The target was an ArnR1-like winged helix-turn-helix domain-containing protein from unclassified Thermoplasmatales, possibly a single domain of it: MENELELIKRHIHVFKILKEKQPLGINKLSEITKYPKHMIRYSLRILEQDKLIKPSSKGAITSKESSEVMKLFKKSLDKIGRTIEEIKREN

The starting binder was a 120-residue nanobody (VHH): EVQLVESGGGLVQPGGSLRLSCAASGFTFSDYVLAWFRQAPGKEREFVAESASKTITLYGASVVGRFTMSRDDSKNTVYLQMNSLRAEDTAVYYCAATDKSSDVLMWEYWGQGTLVTVSS

Here is the predicted structure of the unmutated complex.
């Protein structure tokens, strides 16, 4: 569970940097974040799959849908938080 | 010359299975990320799966749990095992490849595609 949360945190970290500094390629993102390039590539794939970013020949850019996608994601995190509290109360 | 040749498409009933293959040539296979995409009529091309190595595979949300991508470096071939097929899986399926060292997510090479039709 904590490993999955660390992955999500990395993906969001990459997204936030792109939001400010797009377009960025894998090399520059690796320099800024200190994550290895293979981890950056994987994060960008996840972000693209979830429609938060789009690839381009000059690097990754945030999608026009990204604000709405992030709103839905935050709602999902709220639901997870409530479920965690329920589990803790029952045990 | 780089070539990606898909095969294994066809007509299948809902709930059925198909296995697609993509034979690759013209590049050092282990240096490349291989992926499957699909495009249904009138829709944008959709990511299906990618394999960066024999241990790292990523799936699109619409196919996770039903499709399995595998990679055989000795045959320079990737496979897509498609189970529990639905009408929504009807599309032309494409193989794509890009160098692992690429600075961008753009795909360098594409196959011609293989048609999968899921119909009663």
């Amino acid at each position: 569970m904590e490993n999955e949360l660390e992955l999500i945190k990395r993906h969001i970290h990459v997204f936030k940097i792109l939001k400010e500094k797009q377009p960025l390629g894998i090399n520059k993102l690796s320099e800024i974040t200190k994550y290895p390039k293979h981890m950056i590539r994987y994060s960008l794939r996840i972000l693209e799959q979830d429609k938060l970013i789009k690839p381009s020949s000059k690097g990754a850019i945030t999608s026009k849908e990204s604000s709405e996608v992030m709103k839905l994601f935050k709602k999902s995190l709220d639901k997870i938080g409530r479920t965690i509290e329920e589990i803790k109360r029952e045990n | 010359e780089v070539q990606l040749v898909e095969s294994g498409g066809g007509l299948v009933q809902p709930g059925g299975s198909l296995r697609l293959s993509c034979a690759a040539s013209g590049f050092t296979f282990s240096d490349y990320v291989l992926a499957w995409f699909r495009q249904a009529p009138g829709k944008e091309r959709e990511f299906v799966a990618e394999s960066a190595s024999k241990t790292i595979t990523l799936y699109g949300a619409s196919v996770v749990g039903r499709f399995t991508m595998s990679r055989d470096d000795s045959k320079n071939t990737v496979y897509l095992q498609m189970n529990s097929l639905r009408a929504e899986d009807t599309a032309v399926y494409y193989c794509a490849a890009t160098d692992k060292s690429s600075d961008v997510l753009m795909w360098e090479y594409w196959g011609q595609g293989t048609l999968v039709t899921v119909s009663s």

Residues were numbered sequentially along each chain, without an antibody numbering scheme. All structures and binding outcomes were computed, not measured.

The site centred on a helical stretch of the target, from His38 to Gln49, flanked by Gly25 to Asn27 and by a strand and loop around Pro55. In the starting model, the binder's CDR2 placed Leu58 on the helix and Glu50 in a salt bridge with target Arg45. From CDR3, Asp103 hydrogen-bonded to target Ile26 and Asn27, Leu105 and Trp107 lay against Arg45, and Met106 covered Pro55 and Ser56.

## Round 1: Leu58Tyr

The Leu58Tyr variant was set against the starting design, and its predicted binding was superior. In CDR2, the leucine had rested on target Tyr42, Arg45 and Ile46. The tyrosine lay against Tyr42 and His38 and hydrogen-bonded to the histidine, suggesting that a ring with a polar tip suited this aromatic patch. Elsewhere, binder Val33 and Glu50 gained contact with target Arg41, and the backbone of framework Phe47 bonded to target Gln49. The variant became the incumbent.

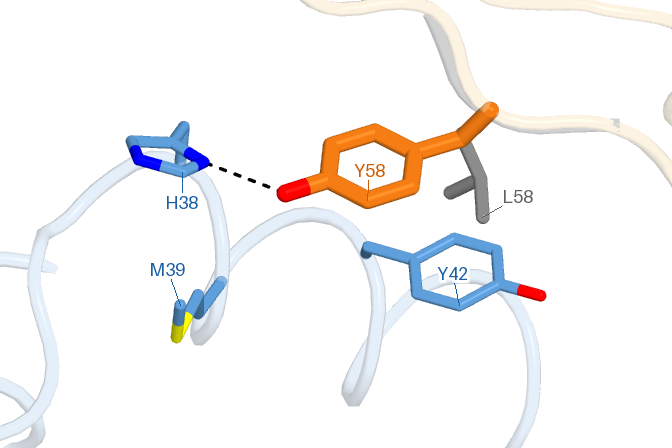
Leu58Tyr beside target His38, Met39 and Tyr42, with the old binder laid onto the new pose (old side chain gray, new one orange, target residues blue). In every panel, a dashed line is a polar contact in that particular model; the description keeps to bonds found in a majority of the models.

## Round 2: Tyr58Leu, Asp103Glu, Leu105Thr

Status of Tyr58Leu with Asp103Glu and Leu105Thr: predicted affinity greatly diminished versus the incumbent, which stayed. The variant could not be placed reliably, so only the earlier contacts offered clues.

Binder Asp103 had hydrogen-bonded to the backbone of target Ile26 and Asn27 and to the Asn27 side chain, an arrangement that a longer glutamate might not fit. Binder Leu105 had touched target Leu44, Arg45 and Glu48, and threonine offered less nonpolar surface. The tyrosine from round 1 was also gone, so the loss could not be assigned to one edit.

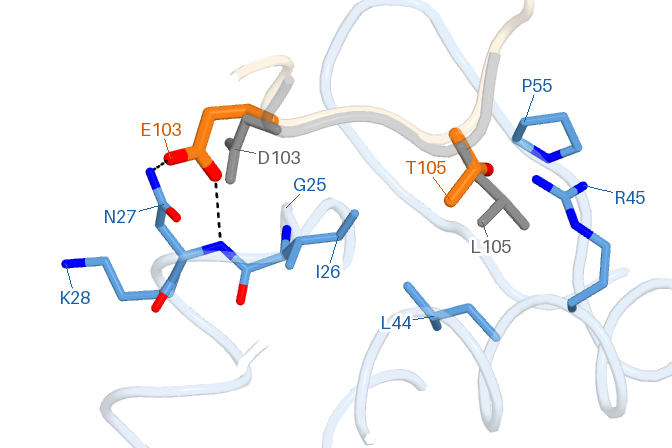
Asp103Glu and Leu105Thr, with target Gly25 to Lys28, Leu44, Arg45 and Pro55.

## Round 3: Val33Thr, Lys100Arg

The Val33Thr and Lys100Arg variant, built from the incumbent, was predicted to be the weaker binder and was dropped. In CDR1, Val33 had leaned on target Arg41, whereas the similarly shaped but polar threonine made no lasting contact. CDR3 position 100 bonded to Arg41 through its backbone with either side chain. The lost valine contact seemed the likelier cause, although neither edit was tried alone.

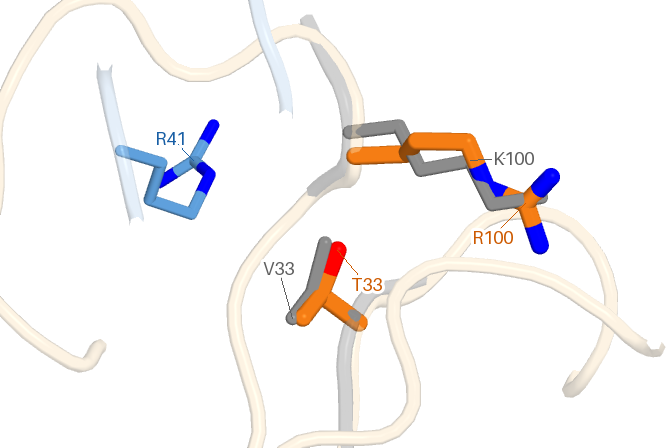
Lys100Arg and Val33Thr, with target Arg41.

## Round 4: Leu34Met, Leu105Ile

Set against the incumbent, the Leu34Met and Leu105Ile variant showed superior computed binding. CDR1 position 34 had no stable target contact before or after. In CDR3, Ile105 kept the leucine's contacts with target Leu44, Arg45 and Glu48, reached Arg41 and Pro55, and bonded to Arg45 through its backbone. Binder Val104 gave up target Ser57 and gained a backbone hydrogen bond to Arg41.

Branching closer to the main chain may have seated the loop better, though an indirect contribution from Met34 remained possible. Both edits were carried forward.

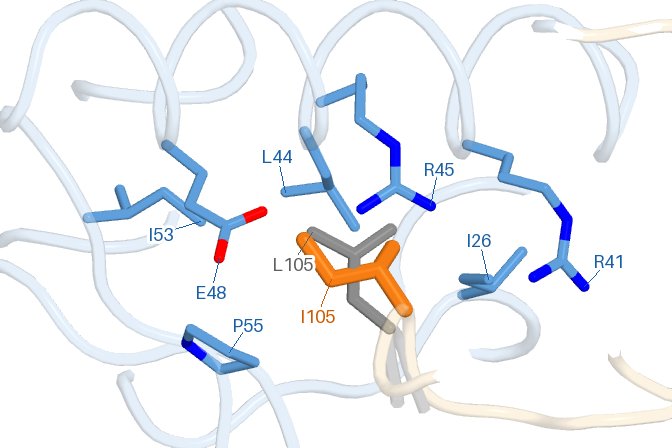
Leu105Ile among target Ile26, Arg41, Leu44, Arg45, Glu48, Ile53 and Pro55.

## Round 5: Glu108Asp

Status of Glu108Asp: predicted affinity retained at about the incumbent's level. Neither acid at this CDR3 position held a contact with the target, so shortening the side chain while keeping its charge apparently disturbed little. The edit was not adopted.

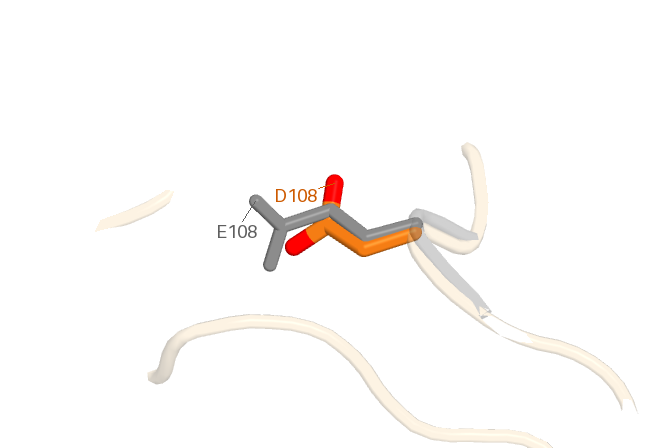
Glu108Asp, with no target residue near enough to draw.

## Round 6: Asp99Asn

The Asp99Asn variant was built from the incumbent and modelled as neither clearly stronger nor weaker. Aspartate and asparagine both only grazed target Arg41 from CDR3. An acid near an arginine can look useful, but the indifference to losing the charge argued against an important salt bridge. The incumbent stayed.

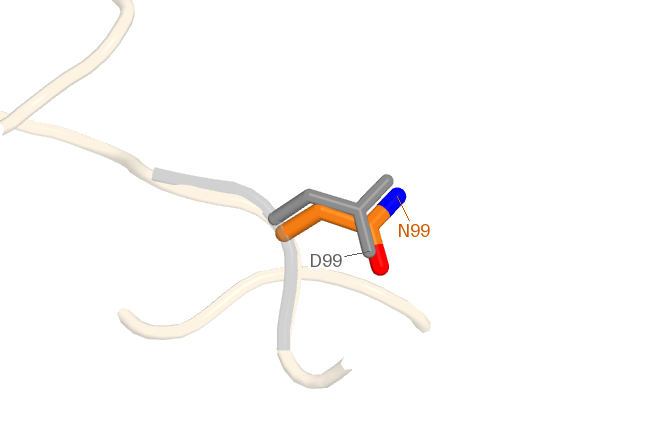
Asp99Asn, with no target residue in drawing range.

## Round 7: Ser102Phe

The Ser102Phe variant was compared with the incumbent, and its predicted binding was inferior. This CDR3 position kept its backbone hydrogen bond to target Arg41, but the ring found no new packing, and binder Val104 lost its own backbone bond to that arginine. The bulkier residue may have distorted the loop around Arg41. Serine was kept.

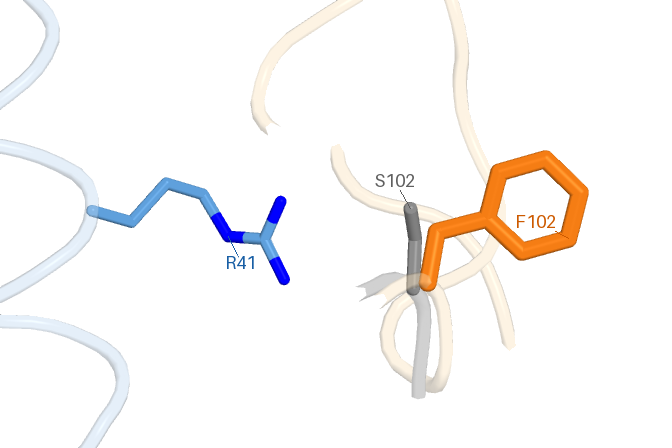
Ser102Phe beside target Arg41.

## Round 8: Asp99Ser

Status of Asp99Ser: computed affinity essentially retained, with no change of incumbent. Like aspartate, the small neutral serine merely brushed target Arg41. This agreed with round 6 in suggesting that the negative charge contributed little.

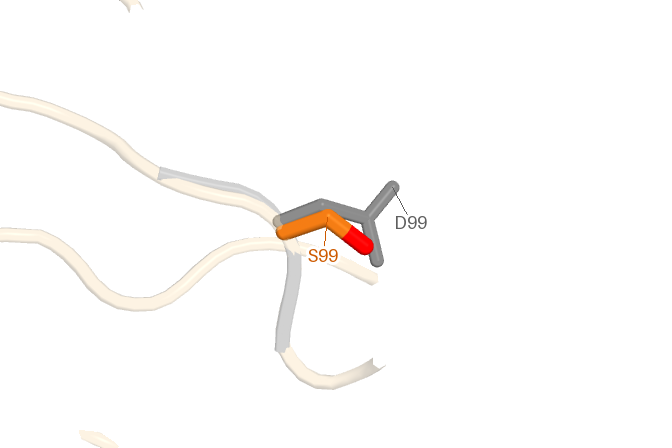
Asp99Ser, with no target residue close enough to show.

## Round 9: Lys54Pro, Asp99Arg, Val104Thr

A variant carrying Lys54Pro, Asp99Arg and Val104Thr was built from the incumbent and predicted to be the stronger binder. CDR2 position 54 still had no steady contact, position 99 still only skimmed target Arg41, and position 104 kept its backbone bond to that residue.

The contacts therefore did not explain the gain. Proline can stiffen a loop, and threonine adds a hydroxyl to a valine-like shape, but neither effect was isolated. All three edits entered the incumbent.

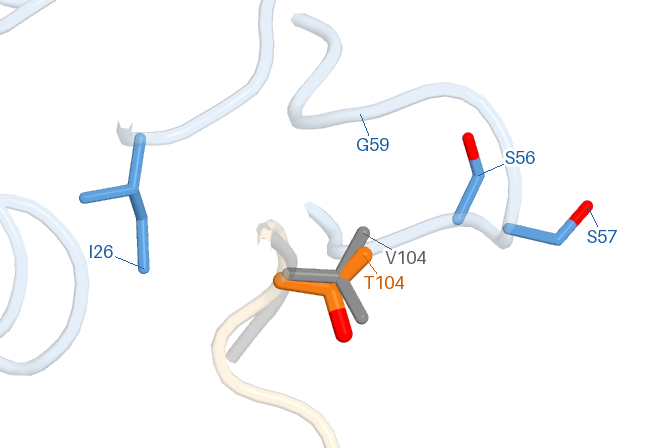
Val104Thr, with target Ile26, Ser56, Ser57 and Gly59.

## Round 10: Met106Ile

The Met106Ile variant was set against the new incumbent, and its modelled binding was practically indistinguishable. Isoleucine covered target Pro55 and Ser56 from CDR3, as methionine had. This patch appeared to accept either a flexible or a branched hydrophobic side chain. Methionine stayed.

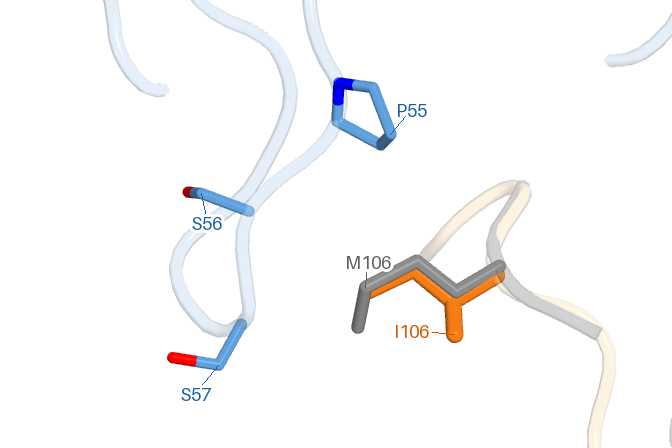
Met106Ile beside target Pro55, Ser56 and Ser57.

## Round 11: Thr55Gly, Glu108Asp

Status of Thr55Gly with Glu108Asp: predicted affinity roughly retained from the incumbent. Neither binder position, 55 in CDR2 or 108 in CDR3, engaged the target steadily before or after. Any flexibility added by glycine had no evident effect, and the edits were set aside.

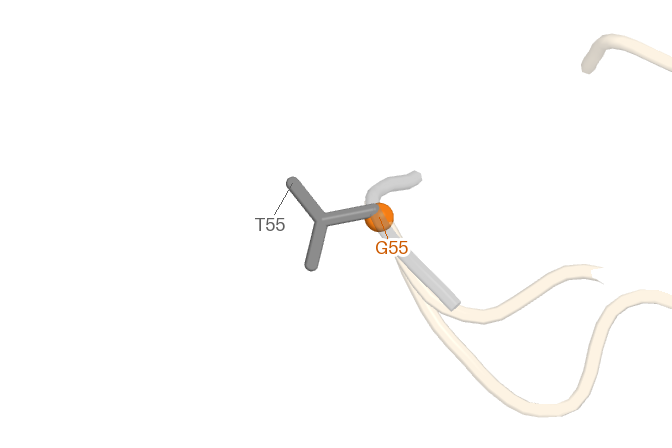
Thr55Gly, with no target residue near enough to draw.

## Round 12: Ser101Asp

Built from the incumbent, the Ser101Asp variant was expected to bind about as strongly. Although its CDR3 neighbours bonded to target Arg41, position 101 made no persistent contact as serine or aspartate. The added charge apparently found no partner on the target and was not carried forward.

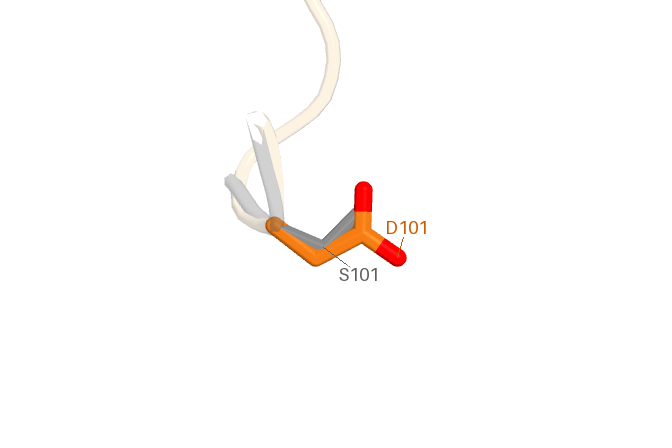
Ser101Asp, with no target residue in drawing range.

## Round 13: Met106Ile, Glu108Asp

Met106Ile and Glu108Asp were set together against the incumbent, and predicted binding was much the same. Binder Ile106 preserved the packing against target Pro55 and Ser56, while position 108 remained unengaged. Edits that had been neutral separately were also neutral together, and the incumbent stood.

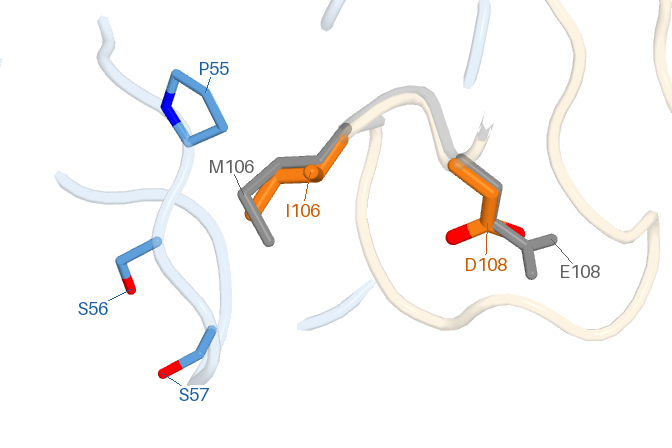
Met106Ile and Glu108Asp, with target Pro55, Ser56 and Ser57.

## Round 14: Tyr58Leu, Trp107Gln

Status of Tyr58Leu with Trp107Gln: predicted affinity sharply diminished versus the incumbent. Binder Leu58 still touched target Tyr42 but lost the packing and hydrogen bond to His38. In CDR3, Gln107 scarcely reached target Arg45, where tryptophan had offered the broad aromatic face that often suits arginine.

The framework also lost contacts: Phe37 with target Arg45, and Phe47 with target Tyr42 and Gln49. Round 1 implicated the tyrosine, and the tryptophan probably mattered too, but its share was not isolated. Both aromatics were kept.

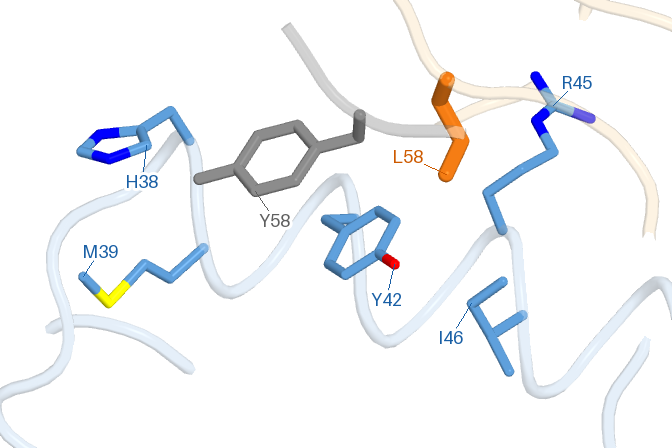
Tyr58Leu, with target His38, Met39, Tyr42, Arg45 and Ile46.

## Round 15: Thr28Ser

The Thr28Ser variant, built from the incumbent, was computed to be neither appreciably stronger nor weaker. This CDR1 position had no settled target contact in either form, so the missing methyl group presumably cost the interface nothing. The incumbent was unchanged.

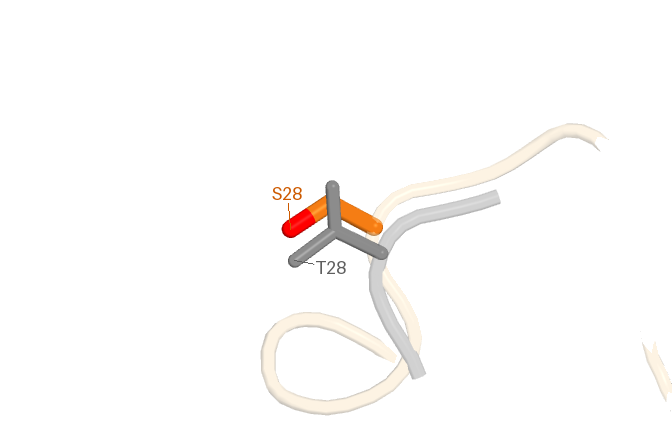
Thr28Ser, with no target residue close enough to show.

## Round 16: Glu50Arg, Ile56Val, Arg99Lys

The variant with Glu50Arg, Ile56Val and Arg99Lys was set against the incumbent, and its predicted binding was far inferior. No dependable pose emerged, and it was discarded.

Binder Glu50 had lain against target Arg41 and formed a salt bridge with Arg45. An arginine there would replace that attraction with repulsion, which was the most plausible cause. However, shortening Ile56 in CDR2 could also have weakened its packing on target His38. Arg99Lys kept the charge at a position with only a glancing contact and seemed less likely to matter.

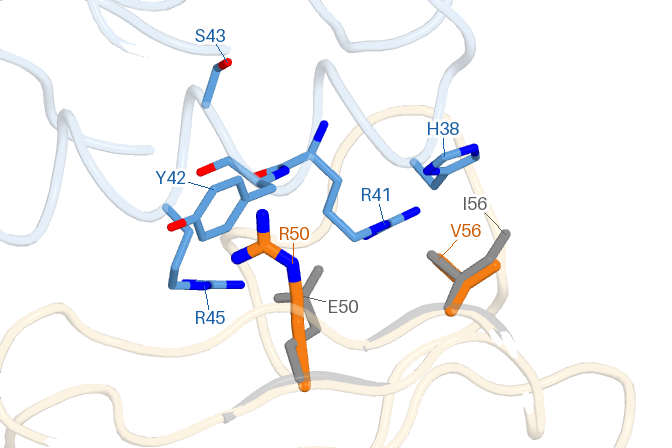
Glu50Arg and Ile56Val, with the variant laid onto the earlier design's pose beside target His38, Arg41, Tyr42, Ser43 and Arg45.

## Round 17: Asp31Gly, Lys100Ser, Met106Ile

Status of Asp31Gly with Lys100Ser and Met106Ile: modelled affinity approximately retained. CDR1 position 31 had no steady contact either way, and Ile106 again rested on target Pro55 and Ser56. Binder Ser100 kept the hydrogen bond to target Arg41. That bond came from the backbone, which probably explained why the lysine side chain was dispensable here. None of the edits was adopted.

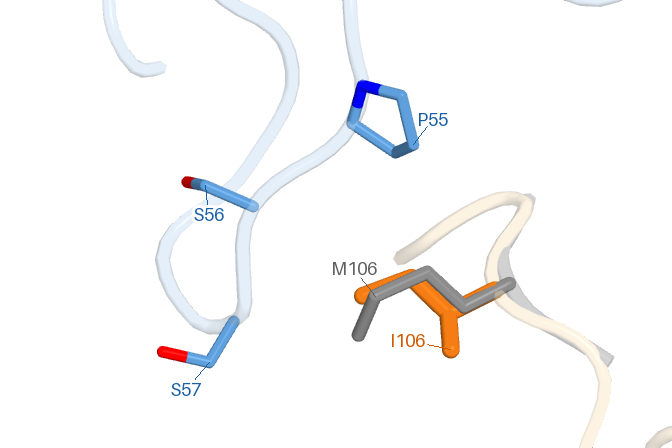
Met106Ile, with target Pro55, Ser56 and Ser57.

## Round 18: Glu108Asp

Glu108Asp was built alone on the current incumbent and predicted to be neither noticeably stronger nor weaker. As in round 5, neither side chain held a target contact, and the edits adopted since then had not made the position sensitive. The incumbent stayed.

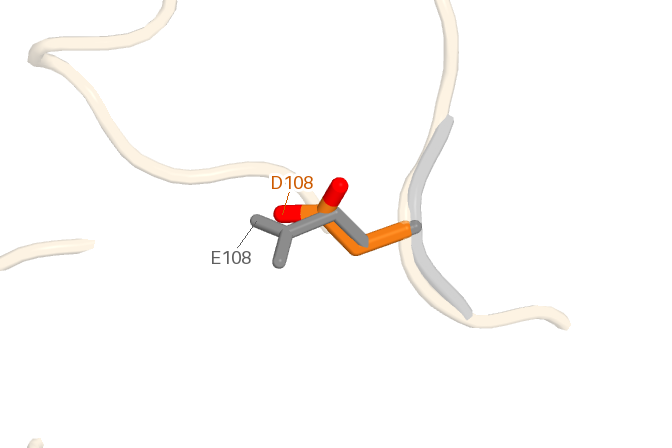
Glu108Asp, with no target residue near enough to draw.

## The final design and the target's preferences

The best design overall was the round 9 variant: EVQLVESGGGLVQPGGSLRLSCAASGFTFSDYVMAWFRQAPGKEREFVAESASPTITYYGASVVGRFTMSRDDSKNTVYLQMNSLRAEDTAVYYCAATRKSSDTIMWEYWGQGTLVTVSS

It carried Leu34Met, Lys54Pro, Leu58Tyr, Asp99Arg, Val104Thr and Leu105Ile. Its predicted binding was far better than that of the start, and its interface was modelled with moderate confidence.

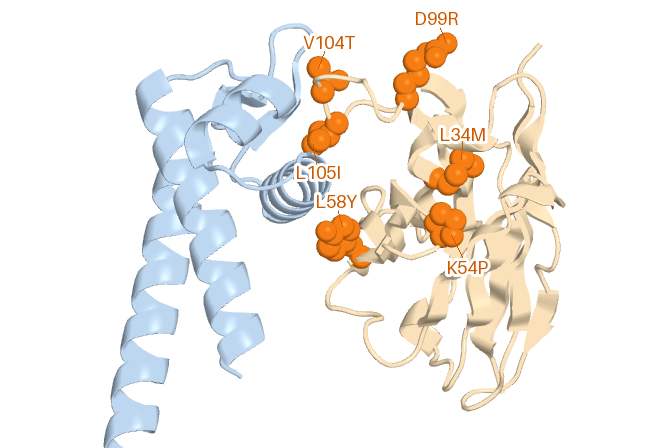
The whole final complex, with the target pale blue, the binder pale orange and the side chains that differ from the start as orange spheres.

The predictions favored a binder that surrounded target Arg41 and Arg45 and reached along the helix to His38. The clearest single preference was for tyrosine over leucine at binder position 58, with a ring against target His38 and Tyr42 and a hydrogen bond to the histidine. Evidence from combined edits supported an acid at binder position 50 and tryptophan at 107 for target Arg45, valine at 33 for Arg41, and isoleucine at 105 between the helix and Pro55. It also pointed, less directly, to a short aspartate at 103 for target Ile26 and Asn27. Framework Phe37 and Phe47 added aromatic packing, though neither was varied.

In CDR3, the models favored preserving the backbone bonds from positions 100, 102 and 104 to target Arg41, with a small residue at 102. Either methionine or isoleucine served at 106, and the edits tried at binder positions 28, 31, 55, 101 and 108 made little difference. The predictions disfavored a bulky ring at 102, along with variants that included a positive charge at 50, a longer acid at 103, or polar replacements at 33, 105 or 107.